# Side-chain changes in a minibinder against profilin

The target is profilin, a small actin-binding protein, here from a fish of the Percomorphaceae.

Target sequence: MSWDQYISNLLTPNEDGSMVIQHAAICGIATESVWASSTGFNVTPEEIKKLMSNRANFSKCGPFIAGKKCMMLRDDLDEEKMYTLQLRTSTDAEGNNYSVCVGKTLSALIIVQGYKDVSGGPICTKLYKIVDYLREQNI

Starting design, a 66-residue minibinder: ESYREALERLKREIRRIFEGEIERHRREYEEWKRENPEASEEDDEEFEAFIRELERHDEEFLEALN

Backbone model:
Amino acid sequence: MSWDQYISNLLTPNEDGSMVIQHAAICGIATESVWASSTGFNVTPEEIKKLMSNRANFSKCGPFIAGKKCMMLRDDLDEEKMYTLQLRTSTDAEGNNYSVCVGKTLSALIIVQGYKDVSGGPICTKLYKIVDYLREQNI
Amino acid sequence: ESYREALERLKREIRRIFEGEIERHRREYEEWKRENPEASEEDDEEFEAFIRELERHDEEFLEALN
């Protein structure tokens, strides 16, 4: 399966028809570069680098994801059986904020952003399942 | 082991991780309060709101695994 197909799968509605993930990007860990992304979700190399390095400051000054300032809810990115980082964007000028989840495979970071008003649990679980699958495949 | 049994074992493992992390947050907050005796009701309210958000995410995460 190509990385663009993984993006398409993440954006596909759940079996119940619910639309949970609005944007996604798949980034190479070694290269700190975007391999594939949904249109308009512009994750930068600097954002990738920060996610891979020192996250200790995220409780005070959260990271940026595709240009949006985020608050950290929980950092399990290096935790066995999880490999996810749960974030939420700051409220924008229109009063909206979004769930963001980062998953880490052996070779990639996968970053997803939900639609407005979608809670983070379902978003993070959908990403978790793909991360778990890829890690089982040694990817 | 059946699919259902494997799923329930995975959910128990993840729940244990989540619960342990919440316990750590509570312990760290109590330690912070000991170091900051001027801590207020607002600090307590913010902490409990943070914990409730985590608990909500955890419950929804585990439910979505089904």
């Amino acid at each position: 399966m190509s990385w663009d197909q993984y993006i398409s799968n993440l954006l596909t509605p759940n079996e119940d028809g619910s639309m949970v993930i609005q944007h996604a990007a798949i980034c190479g860990i070694a290269t700190e570069s975007v391999w594939a992304s949904s249109t308009g979700f512009n994750v930068t190399p600097e954002e990738i680098k920060k996610l891979m390095s020192n996250r200790a400051n995220f409780s005070k000054c959260g990271p940026f994801i595709a240009g949006k300032k985020c608050m950290m809810l929980r950092d399990d990115l290096d935790e066995e059986k999880m490999y996810t980082l749960q974030l939420r964007t700051s409220t924008d000028a229109e009063g909206n904020n979004y769930s963001v989840c980062v998953g880490k495979t052996l070779s990639a970071l996968i970053i997803v952003q939900g639609y407005k008003d979608v809670s983070g649990g379902p978003i993070c679980t959908k990403l978790y399942k793909i991360v778990d699958y890829l890690r089982e495949q040694n990817i | 082991e059946s699919y259902r049994e494997a799923l329930e074992r995975l959910k128990r493992e993840i729940r244990r991780i989540f619960e342990g992390e919440i316990e750590r947050h509570r312990r760290e907050y109590e330690e912070w309060k000991r170091e900051n005796p001027e801590a207020s009701e607002e600090d307590d309210e913010e902490f409990e709101a943070f914990i409730r958000e985590l608990e909500r995410h955890d419950e929804e995460f585990l439910e979505a695994l089904n």

Every structure and outcome here is computed, and no binding has been measured.

The binder lays two helices against profilin. On helix 1, I14, I17 and F18 gather around profilin's M82, while E13 and E21 form salt bridges with its K81 and R74. On helix 2, F50, E53 and L54 rest on the target strand bearing L73, and D58 pairs with R74. Further along, the binder's H57, F61, A64 and L65 follow the target helix that runs from G120 past Y128.

Each mutant is made from the best design so far and compared with it.

## 1. F61I + L65I

The calculation strongly disfavors this mutant. The binder's F61, on helix 2, packs against profilin's M82, C124, T125 and Y128, and L65, just past the helix end, lies on T125 and Y128. The mutant has no reliable pose, so its contacts cannot be read. Isoleucine keeps both sites hydrophobic but branches close to the backbone, which may spoil the fit. This pair alone cannot show which change is responsible, and both are dropped.

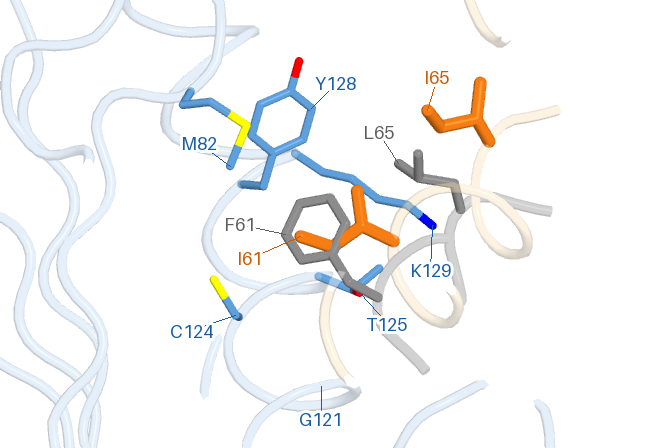
F61I + L65I near profilin's M82, C124, T125 and Y128, with old side chains in gray, new ones in orange and target residues in blue. Throughout, dashed lines are the polar contacts of just the one model drawn; the description keeps to bonds found in a majority of the models.

## 2. L65K

L65K underperforms in silico by a wide margin and is set aside. Where leucine covers profilin's T125 and Y128, lysine brings a flexible chain with a charged tip, and the complex is no longer modelled with confidence. Losing a compact nonpolar shape against the tyrosine ring is a plausible cause.

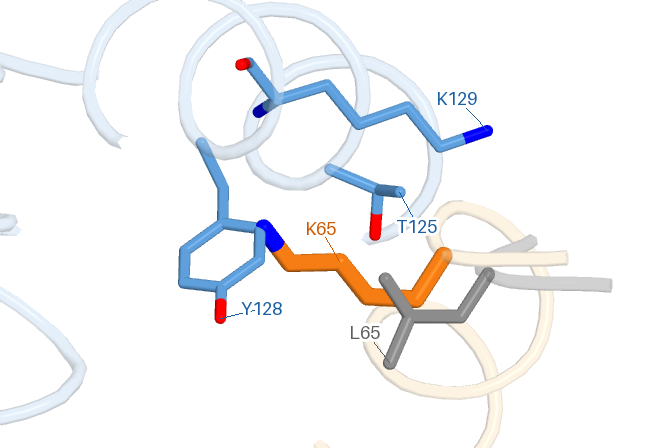
L65K laid onto the earlier design's pose, beside profilin's T125, Y128 and K129.

## 3. L54Y

Tyrosine at position 54 is heavily disfavored by the calculation, so leucine stays. L54 sits on helix 2 against profilin's L73 and R74. No dependable placement emerges for the mutant, but a long, rigid ring may be too much for the space between helix and strand.

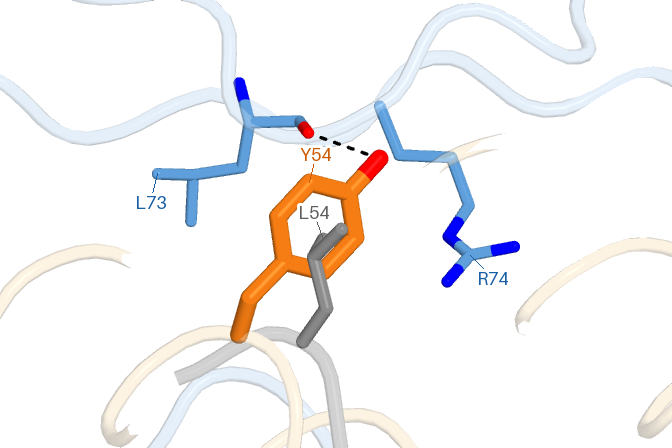
L54Y with profilin's L73 and R74.

## 4. D58S

This mutant performs about level with the best design so far in silico. On helix 2, the salt bridge from D58 to profilin's R74 becomes a hydrogen bond from serine, and the binder's L54 gains a backbone hydrogen bond to the same arginine. Neutral polar contacts appear able to stand in for the charge here. With no gain, D58 is retained.

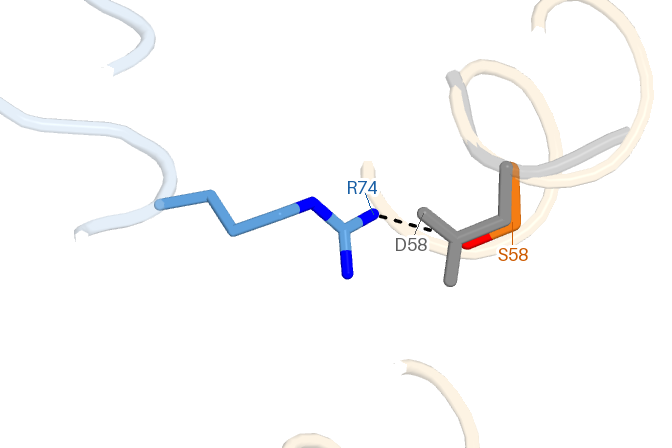
D58S beside profilin's R74.

## 5. F61L

The calculation disfavors F61L sharply, and it is discarded. The phenylalanine spans profilin's M82 and the helical face of C124, T125 and Y128, whereas the leucine mutant cannot be placed with confidence. Since leucine is also hydrophobic, the result suggests that this site needs the breadth of an aromatic ring, which would fit mutant 1 as well.

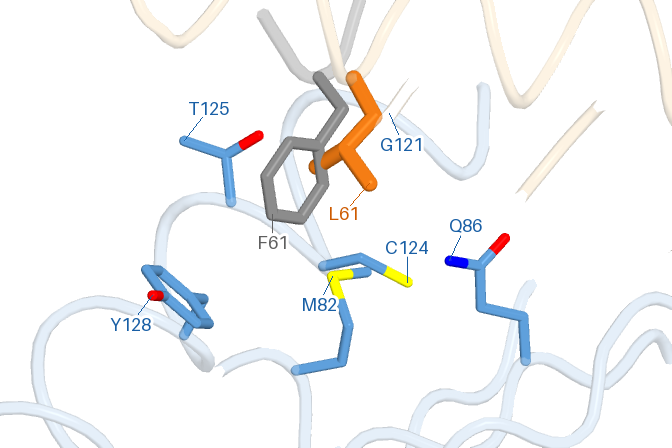
F61L among profilin's M82, Q86, C124, T125 and Y128.

## 6. F50M + E60R

Together these changes underperform in silico, and neither is kept. On helix 2, F50 leans on profilin's L73 and E60 hydrogen-bonds to its S119. Methionine gives up a flat packing surface, and arginine replaces a hydrogen-bond acceptor with a donor of opposite charge. The resulting pose is uncertain, and either change could account for the decline.

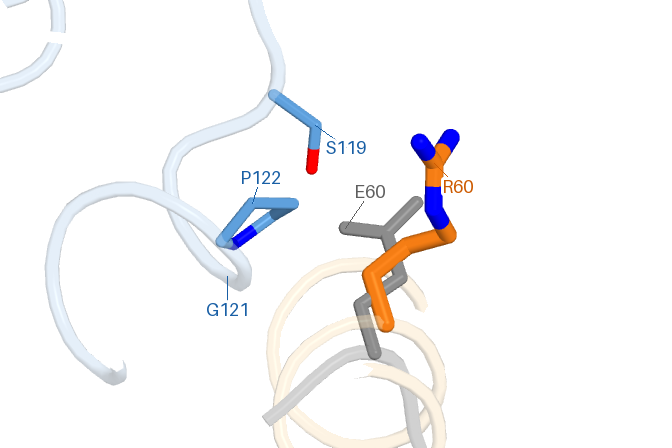
E60R near profilin's S119, G121 and P122.

## 7. F18M

F18M is disfavored by the calculation, leaving phenylalanine in place. From helix 1, the ring packs against profilin's R74 and M82. Methionine is slimmer and more flexible, and it may support those long side chains less well. The mutant's pose is too doubtful to confirm this.

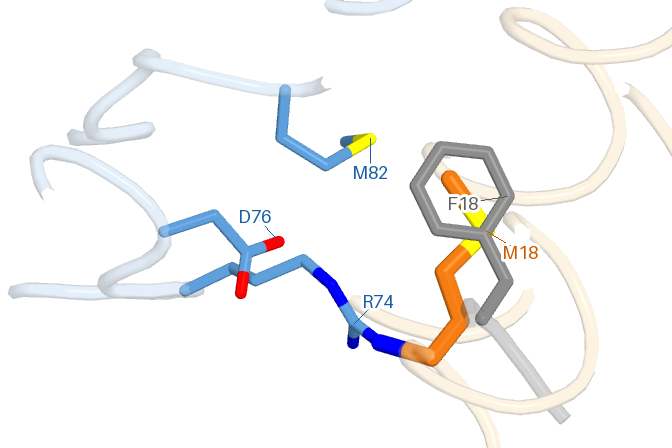
F18M with profilin's R74, D76 and M82.

## 8. L54E + A64Y

This mutant falls far behind in silico and is not carried forward. L54E puts a charge where the binder touches profilin's nonpolar L73. A64Y puts a large ring near the end of helix 2, where alanine meets the target's T125 and makes a backbone hydrogen bond to K129. Either could disturb the interface, and no trustworthy pose is available to separate them.

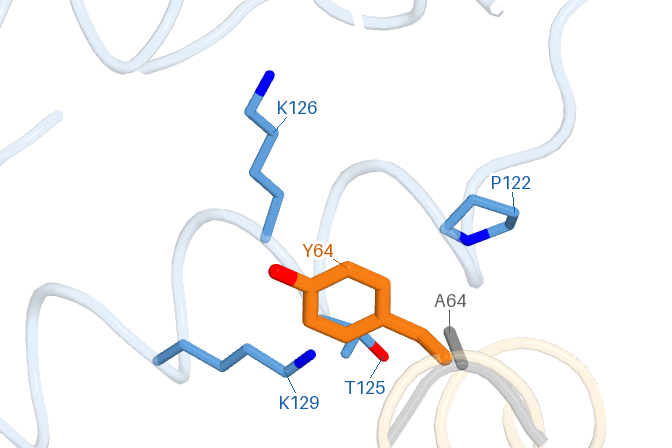
A64Y laid onto the earlier design's pose, near profilin's P122, T125, K126 and K129.

## 9. L65I

On its own, L65I is strongly disfavored by the calculation and is dropped. The binder's leucine lies on profilin's T125 and Y128, yet its isomer yields no convincing complex. Taken with L65K, this suggests that the position depends on leucine's particular shape. It also shows that this change alone could explain mutant 1.

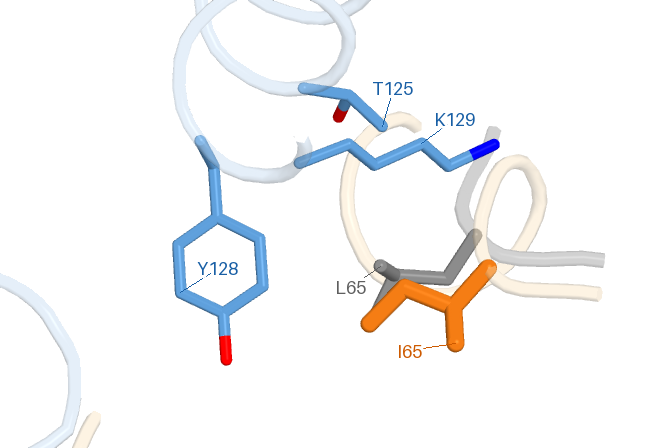
L65I beside profilin's T125, Y128 and K129.

## 10. E13D + D58Y

The pair underperforms badly in silico, and both changes are abandoned. E13D shortens the helix 1 side chain that forms a salt bridge with profilin's K81. D58Y replaces a partner of the target's R74 with a bulky ring. Because serine is tolerated at 58, crowding seems a likelier problem there than lost charge. The pose is unreliable, however, and E13D may contribute.

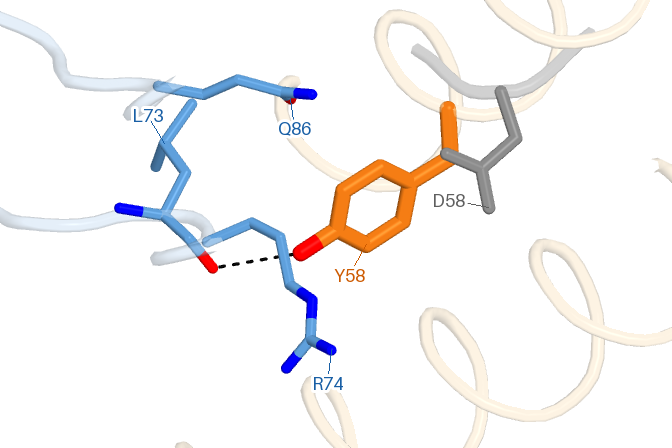
D58Y near profilin's L73, R74 and Q86.

## 11. L54W

Tryptophan at 54 is disfavored by a large margin in the calculation, and leucine remains. The original packing on profilin's L73 and R74 gives way to an unresolved binding mode. With the tyrosine and glutamate mutants, this points to a site suited to a medium-sized aliphatic side chain.

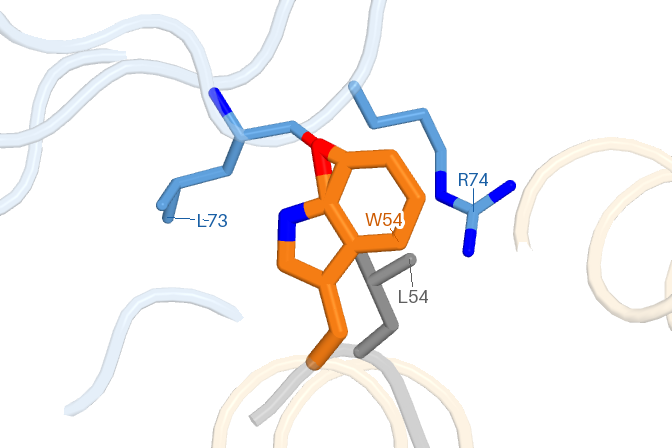
L54W with profilin's L73 and R74.

## 12. H57N

H57N outperforms the starting design in silico and becomes the best design so far. Histidine, on helix 2, packs against profilin's G120 and G121, while asparagine instead hydrogen-bonds to its S119. The binder's E53 also gains a salt bridge with the target's R88. Glycines leave their backbone exposed, so a small amide may suit this surface better than a ring.

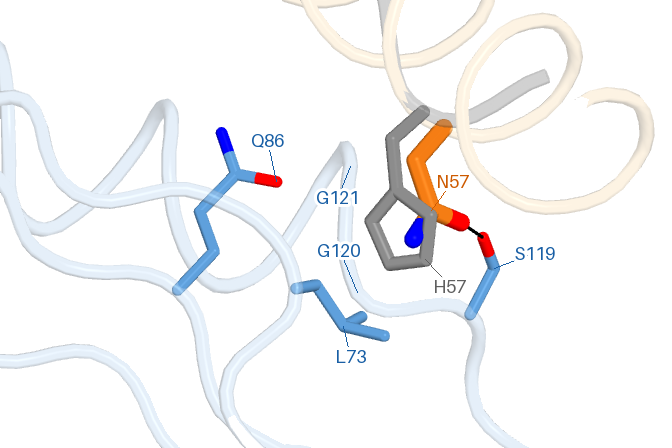
H57N near profilin's Q86, S119, G120 and G121.

## 13. L65I

With N57 in place, L65I is again heavily disfavored by the calculation, so L65 stays. Leucine's contact with profilin's T125 and Y128 is replaced by no credible arrangement. The improvement at 57 evidently does not relax the shape preference at 65.

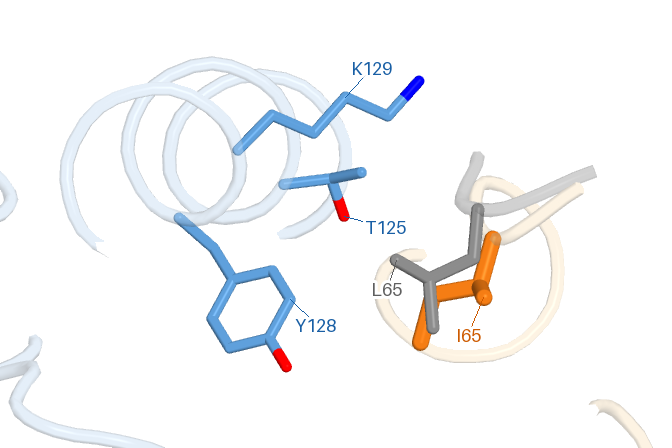
L65I with profilin's T125, Y128 and K129.

## 14. L10R

The calculation favors L10R, which joins H57N in the best design so far. Leucine on helix 1 only grazes profilin's Y128. Arginine reaches further, hydrogen-bonding to Y128 and forming a salt bridge with the target's D132. The gain probably comes from giving a marginal position the length and charge to engage polar groups at the rim.

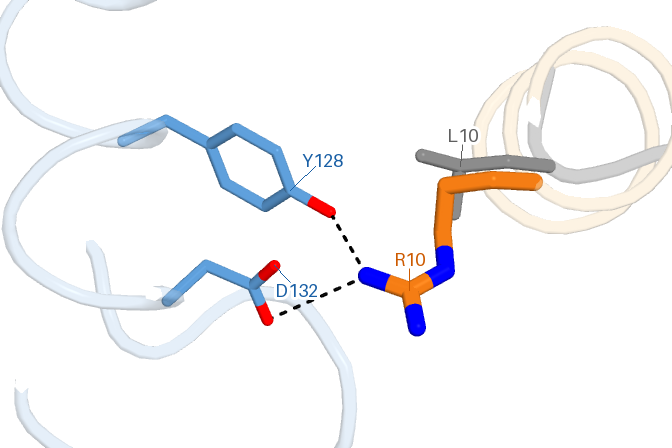
L10R with profilin's Y128 and D132.

## 15. E21D

Aspartate at 21 outperforms glutamate in silico and is carried forward. This helix 1 residue keeps its packing and salt bridge with profilin's R74, and it still lies near the like charge of the target's D76. The differences appear elsewhere: the binder's H25 gains a hydrogen bond to the backbone of profilin's L73, and L54 loses its packing on R74. The shorter acid may let helix 1 settle differently, though its own contacts do not explain the gain.

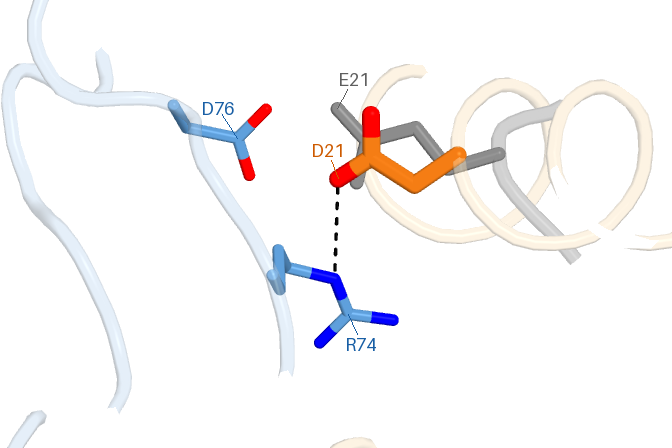
E21D beside profilin's R74 and D76.

## 16. I14L

I14L underperforms the best design so far in silico and is not kept. Isoleucine on helix 1 touches both M82 and Y128 of profilin, but leucine touches only Y128. Moving the branch outward seems to cost the contact with methionine. The preference is the reverse of that at 65, so the two isomers are not interchangeable at either site.

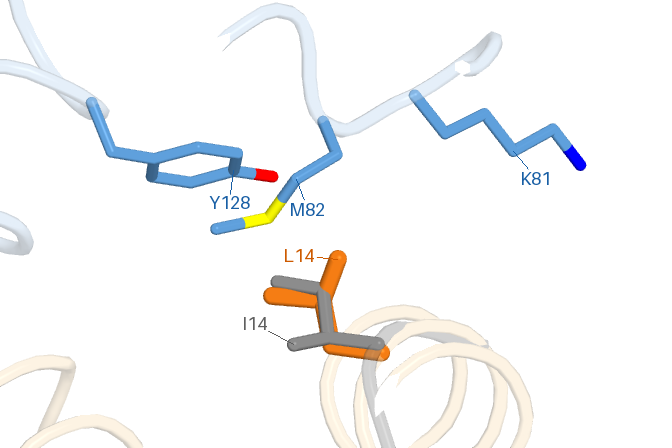
I14L among profilin's K81, M82 and Y128.

## 17. H25K + A64L

This combination is favored by the calculation, and both changes are kept. On helix 1, lysine preserves histidine's hydrogen bond to the backbone of profilin's L73. On helix 2, leucine retains alanine's contacts with the target's T125 and K129 and extends onto P122.

The rest of the binder adjusts. R10 now packs on profilin's K81, I17 on its M82, and N57 hydrogen-bonds to the G120 backbone, while D21 no longer sits close to the target's D76. In exchange, F61 loses its backbone hydrogen bond to T125, and L65 stops packing on that threonine. Added nonpolar coverage at 64 is a plausible benefit, but neither change is tested alone.

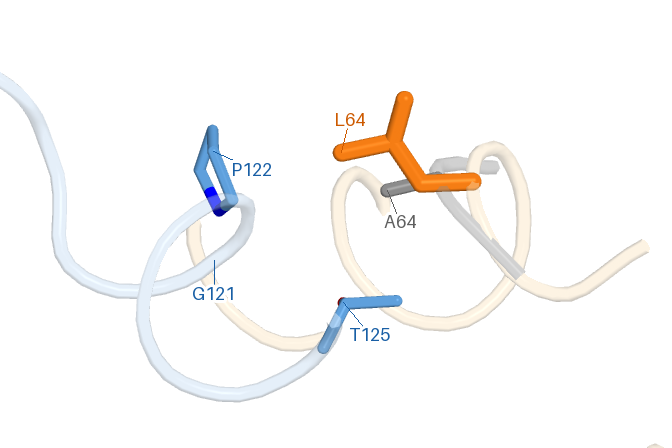
A64L near profilin's G121, P122 and T125.

## The final design

The best design overall carries L10R + E21D + H25K + H57N + A64L. It far outperforms the starting design in silico, and its interface is predicted with confidence.

Final sequence: ESYREALERRKREIRRIFEGDIERKRREYEEWKRENPEASEEDDEEFEAFIRELERNDEEFLELLN

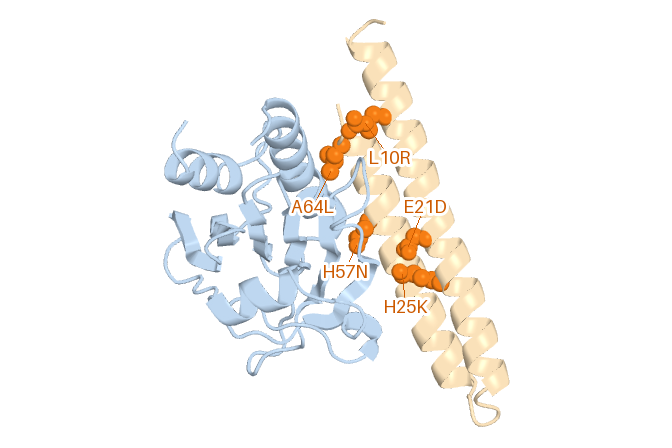
The whole final complex, with profilin in pale blue, the binder in pale orange and side chains that differ from the start as orange spheres.

## What profilin wants from a binder

The predictions favor a closely fitted hydrophobic core over profilin's M82, C124, T125 and Y128. The binder supplies it with phenylalanine at 18 and 61, isoleucine at 14 and leucine at 65. Leucine at 54 covers the target's L73 and R74.

Around that core, they favor polar side chains of suitable reach: arginine at 10 for profilin's Y128 and D132, aspartate at 21 for R74, and asparagine at 57 for the S119–G120 region. Position 58 accepts aspartate or serine. Lysine at 25 and leucine at 64 are supported only as a pair.

The calculations argue against large aromatics at 54, lysine at 65, giving up the rings at 18 or 61, and swapping leucine and isoleucine at 14 or 65. The predicted gains come from refining the rim while leaving the core residues in place.